# A nanobody against a bacterial zinc-finger protein

The surface covered by the nanobody combined β-strands, bearing exposed aliphatic and aromatic side chains, with helical and loop residues near the target's C-terminus. It belonged to a transcription factor zinc-finger domain-containing protein from the Terrabacteria group.

Target sequence, possibly one domain of that protein: MKATICPKCNSTLESLIFDNIEIDRCRQCAGLWFDSLEAEKLKAIQGSETLDLGDPAVNSRFDRVLQEIKCPKCRGKMLRMLDIDLYTIWYEKCTKCHGVWLDAGEFKRYKQNFRPRGAINRTLSAFRHKSP

Starting nanobody: QVQLQESGGGLVQAGGSLRLSCTTSGFTPSTDIDSWFRQAPGEEREFVGAIGYSDGTTDYADSVKGRFTISRDNAKNTFYLQMNSLKTEDTAVYYCARLRIYGDSFLVLVWGQGTQVTVSS

Modelled complex:
Amino acid sequence: MKATICPKCNSTLESLIFDNIEIDRCRQCAGLWFDSLEAEKLKAIQGSETLDLGDPAVNSRFDRVLQEIKCPKCRGKMLRMLDIDLYTIWYEKCTKCHGVWLDAGEFKRYKQNFRPRGAINRTLSAFRHKSP
Amino acid sequence: QVQLQESGGGLVQAGGSLRLSCTTSGFTPSTDIDSWFRQAPGEEREFVGAIGYSDGTTDYADSVKGRFTISRDNAKNTFYLQMNSLKTEDTAVYYCARLRIYGDSFLVLVWGQGTQVTVSS
């Protein structure tokens, strides 16, 4: 299946390729769809932030807390997820296909976050190690 | 089901202090985390800080570190956000939330209703 319709605003998605990785971007709201593990791969690639047309400091058009969406690829249930690092990242993750949706600007924030190693401000990692 | 209710919001001058309360109902599993978020008009909800249930470990967003303190009173089923040295950019609706660890991320299990904090210059 291929993601073709934006789950937030119902406009069409356009396919983009960066370093042989295909993603989808909404033509109207500029939100981004990533198949499983693609956001992580692109985070490590210099220049990939240009895929995100949003401003990481600018207001989201969508209240992620109150808006429930279906997966744009497989129509599966999406979980509203939170990544807390240097910057806070809200995103939706499909429980079936494991793809993720980031609103415009959120991938730029994600690129700026560090993994736990080597960063001074990693106190939040203590909570992550309490997972059963 | 757990329910959360914030109180203590209001108007305060820059440089002032305010304490928010979040009263919980229901059981708190030791794997959950009590937390504070805030949302300024037109922005996404932003993490402020959290406190671990079992060991009381706290953590804060960089923007509030050193100014805000989270504490808990288990006898009252309440946790607090003490806000000192308030700035106009702290103006927001403040929400308490219950988090659960999920892999390298968190799920937000439940939100409170929110309480307005307005910091005037």

The structures and binding effects described here came from computational prediction, and none was measured. In each trial, a script mutated the parent sequence, meaning the best nanobody design so far. Residues were numbered sequentially along each chain, without an antibody numbering scheme.

## CDR3 at the target's strand edge

In trial 1, with p.Thr58Val + p.Phe106Tyr, the predicted association with the target seemed to hold, and the parent sequence was retained. In the third binding loop, CDR3, Tyr106 preserved the backbone hydrogen bond to target Leu82 and the packing against Ile84, but exchanged target Phe127 and Arg128 for Leu124, which binder Phe47 relinquished. Position 58 remained peripheral. These shifts may have offset one another.

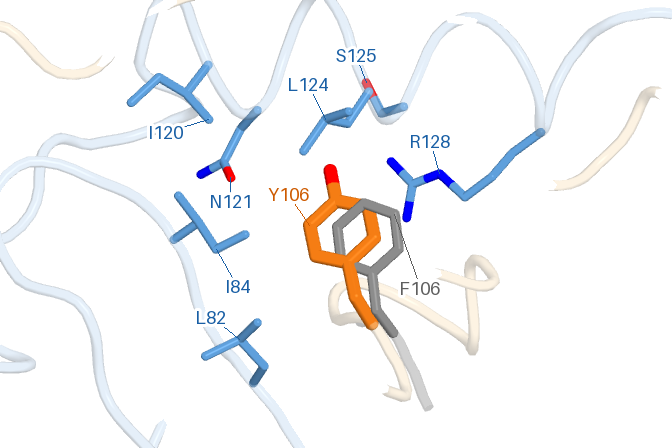
The p.Phe106Tyr site, with the old side chain gray, the new one orange, and target residues including Leu82, Ile84 and Leu124 blue. Only one of the repeated predictions is pictured each time, with dashes for its possible hydrogen bonds; the text goes by what most predictions agree on, which may be fewer bonds.

Predicted affinity after p.Phe106Val, in trial 2, was reduced. Phenylalanine had reached target Ile84, Phe127 and Arg128, whereas the valine mutant could not be placed reliably. A short, branched side chain probably could not span this patch as an aromatic ring did.

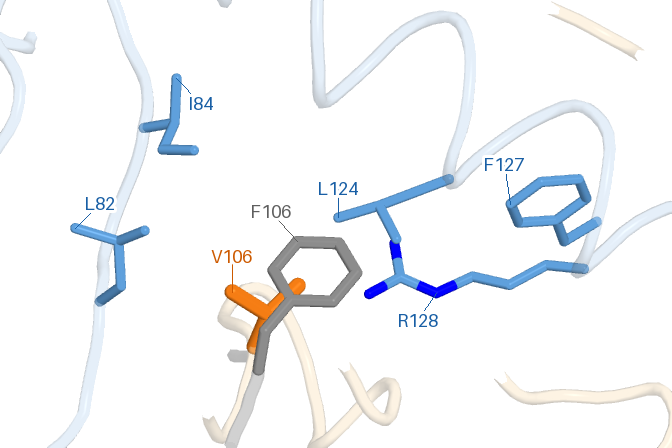
Mutation p.Phe106Val beside target Ile84, Phe127 and Arg128.

## CDR1 and CDR2 around target Phe127

Trial 3, p.Ile33Trp + p.Ile51Phe, weakened the computed affinity. Binder Ile33 had rested against target Phe127, while Ile51 only grazed it. No dependable complex emerged for the mutant. Crowding by the larger rings was plausible, but neither mutation could be blamed individually.

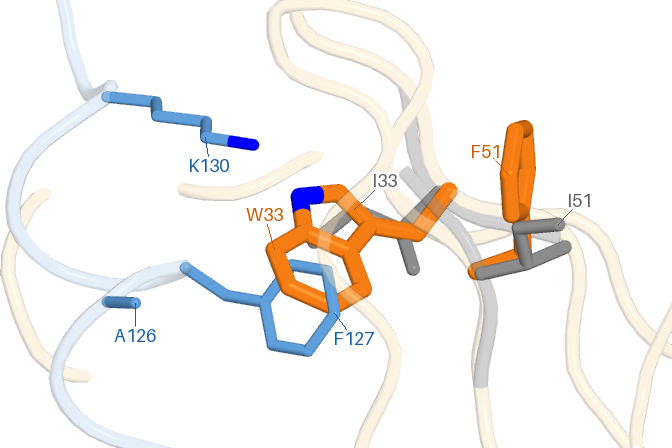
The p.Ile33Trp + p.Ile51Phe variant laid onto the parent's pose, with target Ala126, Phe127 and Lys130.

The p.Ala50Trp mutant of trial 4 was expected to bind less avidly than the parent sequence. Alanine had lightly touched target Phe127, and the tryptophan mutant's placement was uncertain. That light contact may have left too little room for an indole ring.

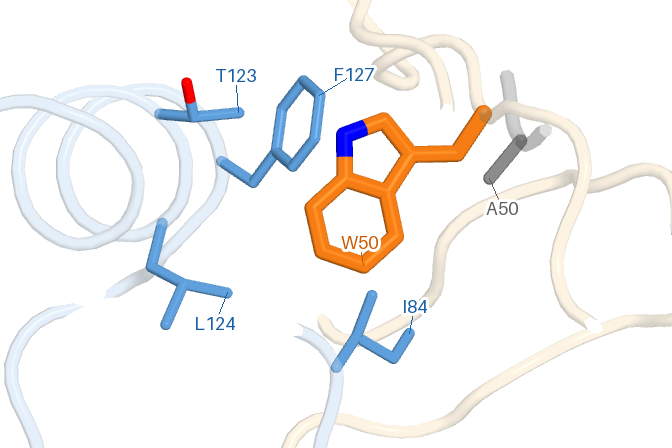
Mutation p.Ala50Trp near target Ile84, Leu124 and Phe127.

## CDR3 around target Met81 and Tyr91

With p.Tyr102Pro, in trial 5, the modelled association seemed to deteriorate. Tyrosine had lain against target Leu79 and Met81, but the mutant had no well-defined binding mode. Proline restricts backbone rotation and may have distorted the loop.

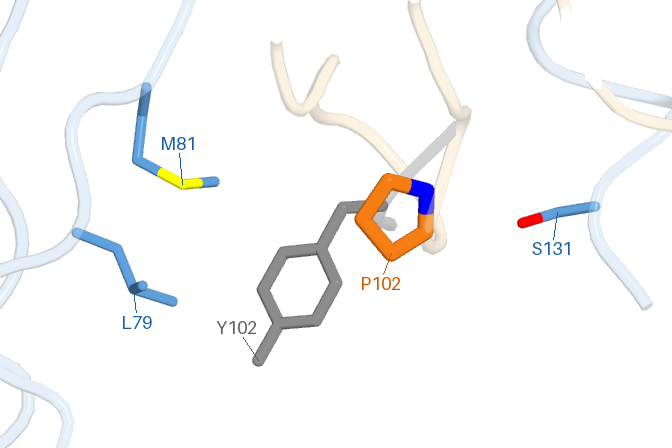
The p.Tyr102Pro variant superimposed on the parent's pose, beside target Leu79 and Met81.

Predicted affinity after p.Leu107Ile, in trial 6, improved, and the mutation was carried forward. Leucine had contacted target Leu79 and Met81, while isoleucine kept only Met81. Elsewhere, binder Asp55 gained packing against target Lys130, and binder Asp59 lost its packing against target Leu124. These contacts did not explain the gain, although β-branched isoleucine may have favored an extended backbone beside the target strand.

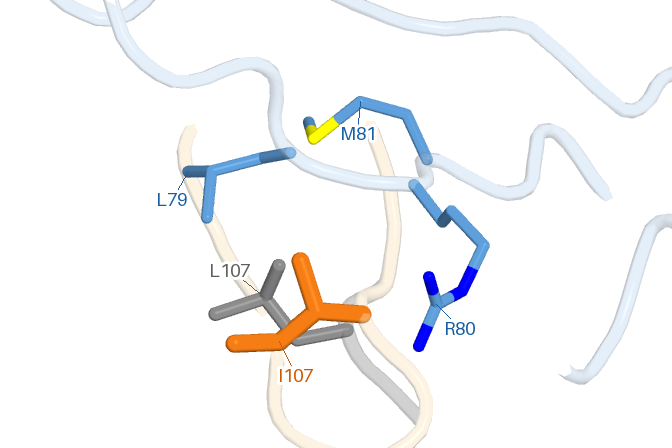
Mutation p.Leu107Ile alongside target Leu79, Arg80 and Met81.

Trial 7, p.Ile107Pro, greatly weakened the predicted affinity. Isoleucine had leaned on target Met81, and the proline mutant gave no trustworthy complex. Lacking an amide hydrogen and fitting poorly into strands, proline may have disrupted the neighboring backbone pairing between binder Phe106 and target Leu82.

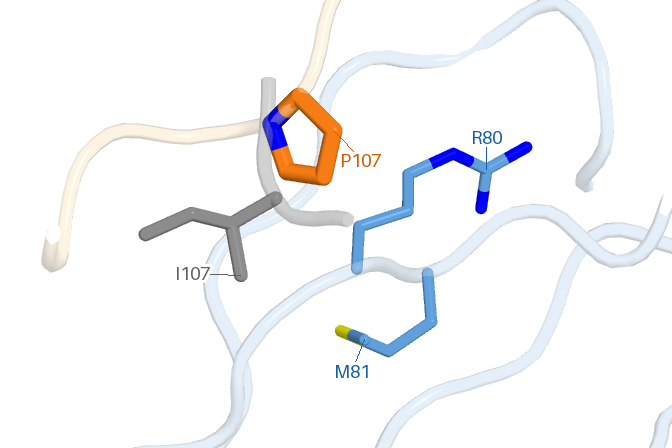
Mutation p.Ile107Pro with target Arg80 and Met81.

The p.Ser105Met mutant of trial 8 was expected to bind far less avidly than the parent sequence. Serine had formed a hydrogen bond with target Tyr91. The mutant's contacts could not be established, but a longer side chain without a hydroxyl probably suited this polar site poorly.

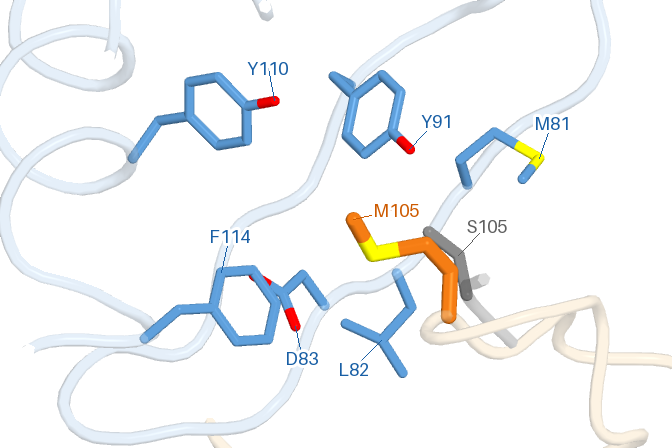
Mutation p.Ser105Met among target Asp83, Tyr91 and Phe114.

With p.Tyr102Trp, in trial 9, the predicted association appeared to deteriorate. Tryptophan retained the contact with target Met81 but not Leu79. Its extra bulk brought no new partner and may have been awkward to accommodate, though the contacts alone did not settle the cause.

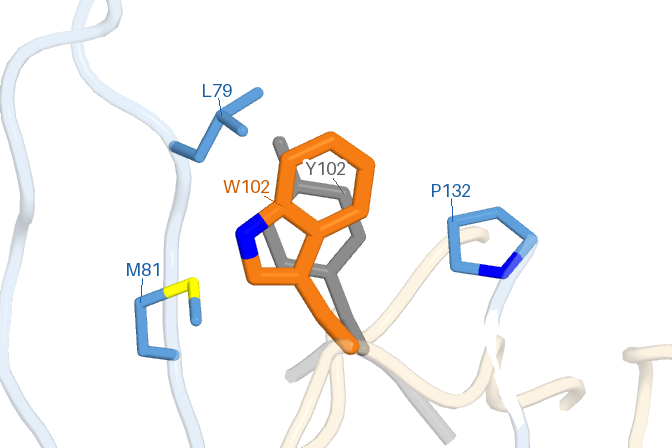
Mutation p.Tyr102Trp near target Leu79, Met81 and Pro132.

Computed affinity after p.Ser105Trp, in trial 10, was sharply reduced. The mutation removed the hydroxyl that had bonded to target Tyr91, and no convincing bound arrangement was found. As with methionine, the result suggested a site with little spare room.

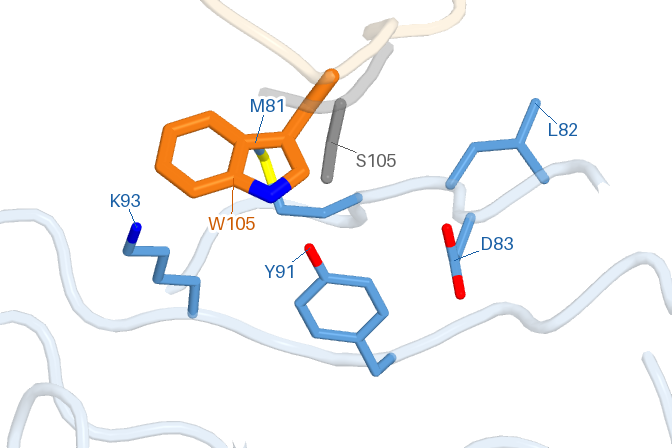
Mutation p.Ser105Trp beside target Asp83, Tyr91 and Lys93.

## CDR1 at the target's C-terminus

Trial 11, p.Ser30Gly, left the predicted affinity about as it was, and the mutation was not kept. Serine had only brushed target Pro132, and glycine made no persistent contact. So marginal an interaction apparently contributed little.

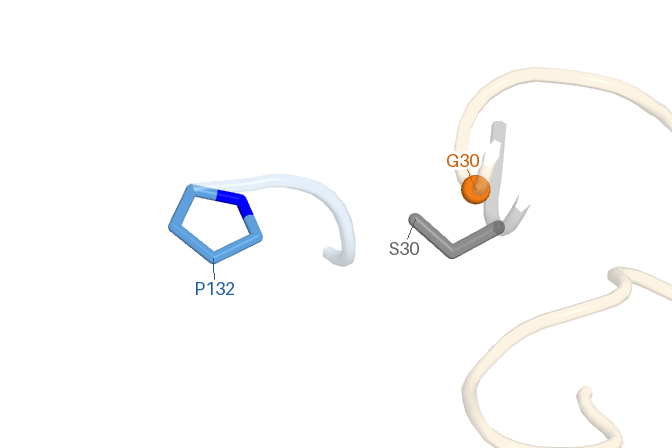
Mutation p.Ser30Gly with target Pro132.

## The length of CDR3 and its neighboring loops

The p.Ser105Tyr + p.Ile107Trp mutant of trial 12 was expected to bind far less avidly than the parent sequence. Large rings replaced the binder residues that had engaged target Tyr91 and Met81, and the bound geometry became uncertain. The loss fitted the earlier results at position 105, but the two mutations' effects could not be separated.

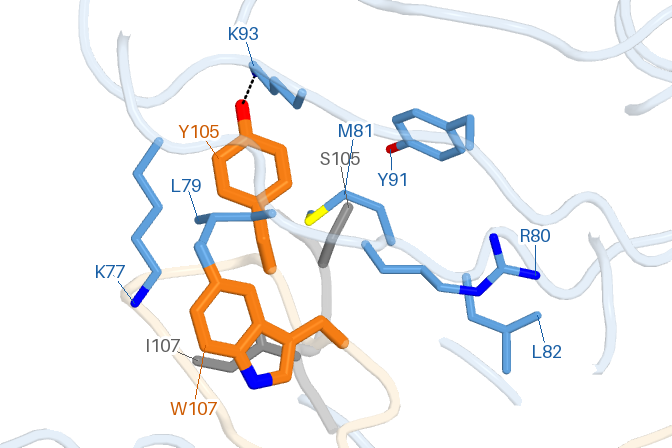
Mutations p.Ser105Tyr + p.Ile107Trp with target Leu79, Met81 and Tyr91.

With p.Thr58Val + p.Val108Leu, in trial 13, the modelled association seemed to improve, and both mutations entered the parent sequence. Leu108 kept valine's contact with target Trp90 and added packing and a backbone hydrogen bond with target Arg80. Position 58 still only skimmed target Phe127. Binder Thr31, Asp55 and Tyr102 lost packing against target Pro132, Lys130 and Leu79, respectively. Longer strand pairing offered a plausible explanation, although neither mutation was tested alone.

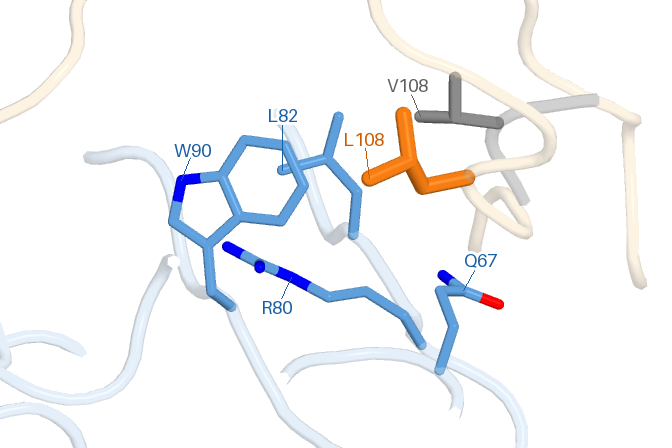
Mutation p.Val108Leu beside target Arg80, Leu82 and Trp90.

Predicted affinity after p.Tyr102Asp, in trial 14, improved, and this mutant became the parent sequence. Aspartate contacted target Met81 as tyrosine had, so packing did not account for the difference. A small, negatively charged residue may have suited surroundings that included target Lys93, although no salt bridge was seen.

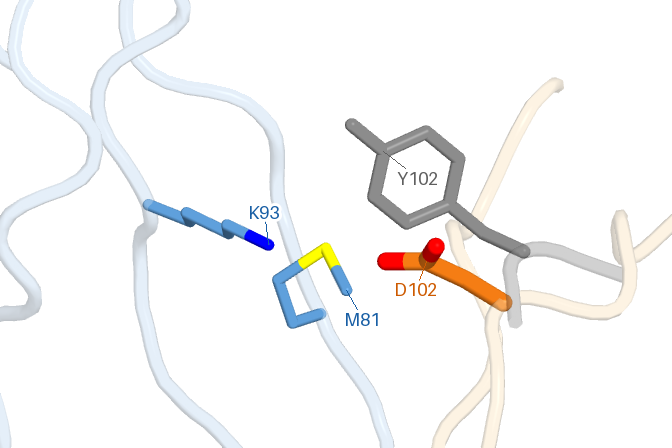
Mutation p.Tyr102Asp with target Met81 and Lys93.

Trial 15, p.Pro29Ser + p.Ser30Asp + p.Gly52Ser + p.Asp104Gln, improved the computed affinity, and all four mutations were kept. Binder Asp104 had made only glancing contact with target Asp83, Arg128 and His129. The longer, neutral glutamine reached target Phe114 and formed a backbone hydrogen bond to Arg128, against which binder Phe106 also gained packing. Binder Ser52 settled against target Phe127, which glycine had scarcely touched. Position 29 stayed off the interface, and position 30 lost its contact with target Pro132. Added packing and the removal of a negative charge near target Asp83 may both have helped, but no single mutation could be credited.

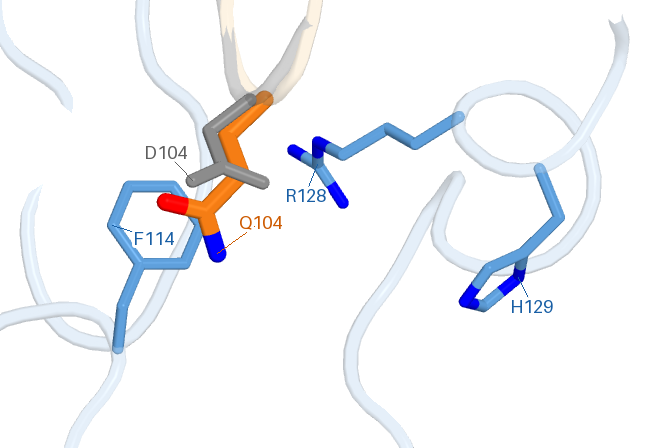
Mutation p.Asp104Gln among target Phe114, Arg128 and His129.

## The interface as a whole

The best design combined the mutations of trials 6, 13, 14 and 15 and was predicted to bind far better than the starting nanobody, with a confidently modelled interface.

Final sequence: QVQLQESGGGLVQAGGSLRLSCTTSGFTSDTDIDSWFRQAPGEEREFVGAISYSDGTVDYADSVKGRFTISRDNAKNTFYLQMNSLKTEDTAVYYCARLRIDGQSFILLVWGQGTQVTVSS

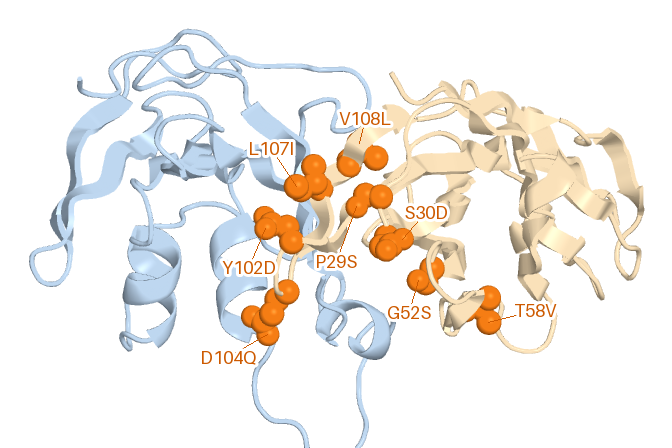
The final complex, with the target pale blue, the binder pale orange, and side chains that differ from the start as orange spheres.

The predictions favored a CDR3 that paired with the target's strand, with backbone hydrogen bonds from binder positions 106 and 108 to target Leu82 and Arg80. The preferred side chains were an aromatic ring at 106, isoleucine at 107 against target Leu79 and Met81, and a small serine at 105, which in the final complex bonded to target Asp83 and Tyr91. Aspartate was the best residue tried at 102. Binder Leu108, Gln104 and Ser52 each added contacts, but were supported only in combination with other mutations.

Around this core, the predictions favored modestly sized binder residues at 33, 50, 52, 57 and 101 enclosing target Phe127. The framework aromatics Phe37, Phe47 and Trp111, never varied, covered a hydrophobic target surface including Leu82, Ile84 and Trp90. The changes to avoid, according to the predictions, were proline at binder positions 102 or 107, tryptophan at 102, valine at 106, bulky residues at 105, and new large rings beside target Phe127.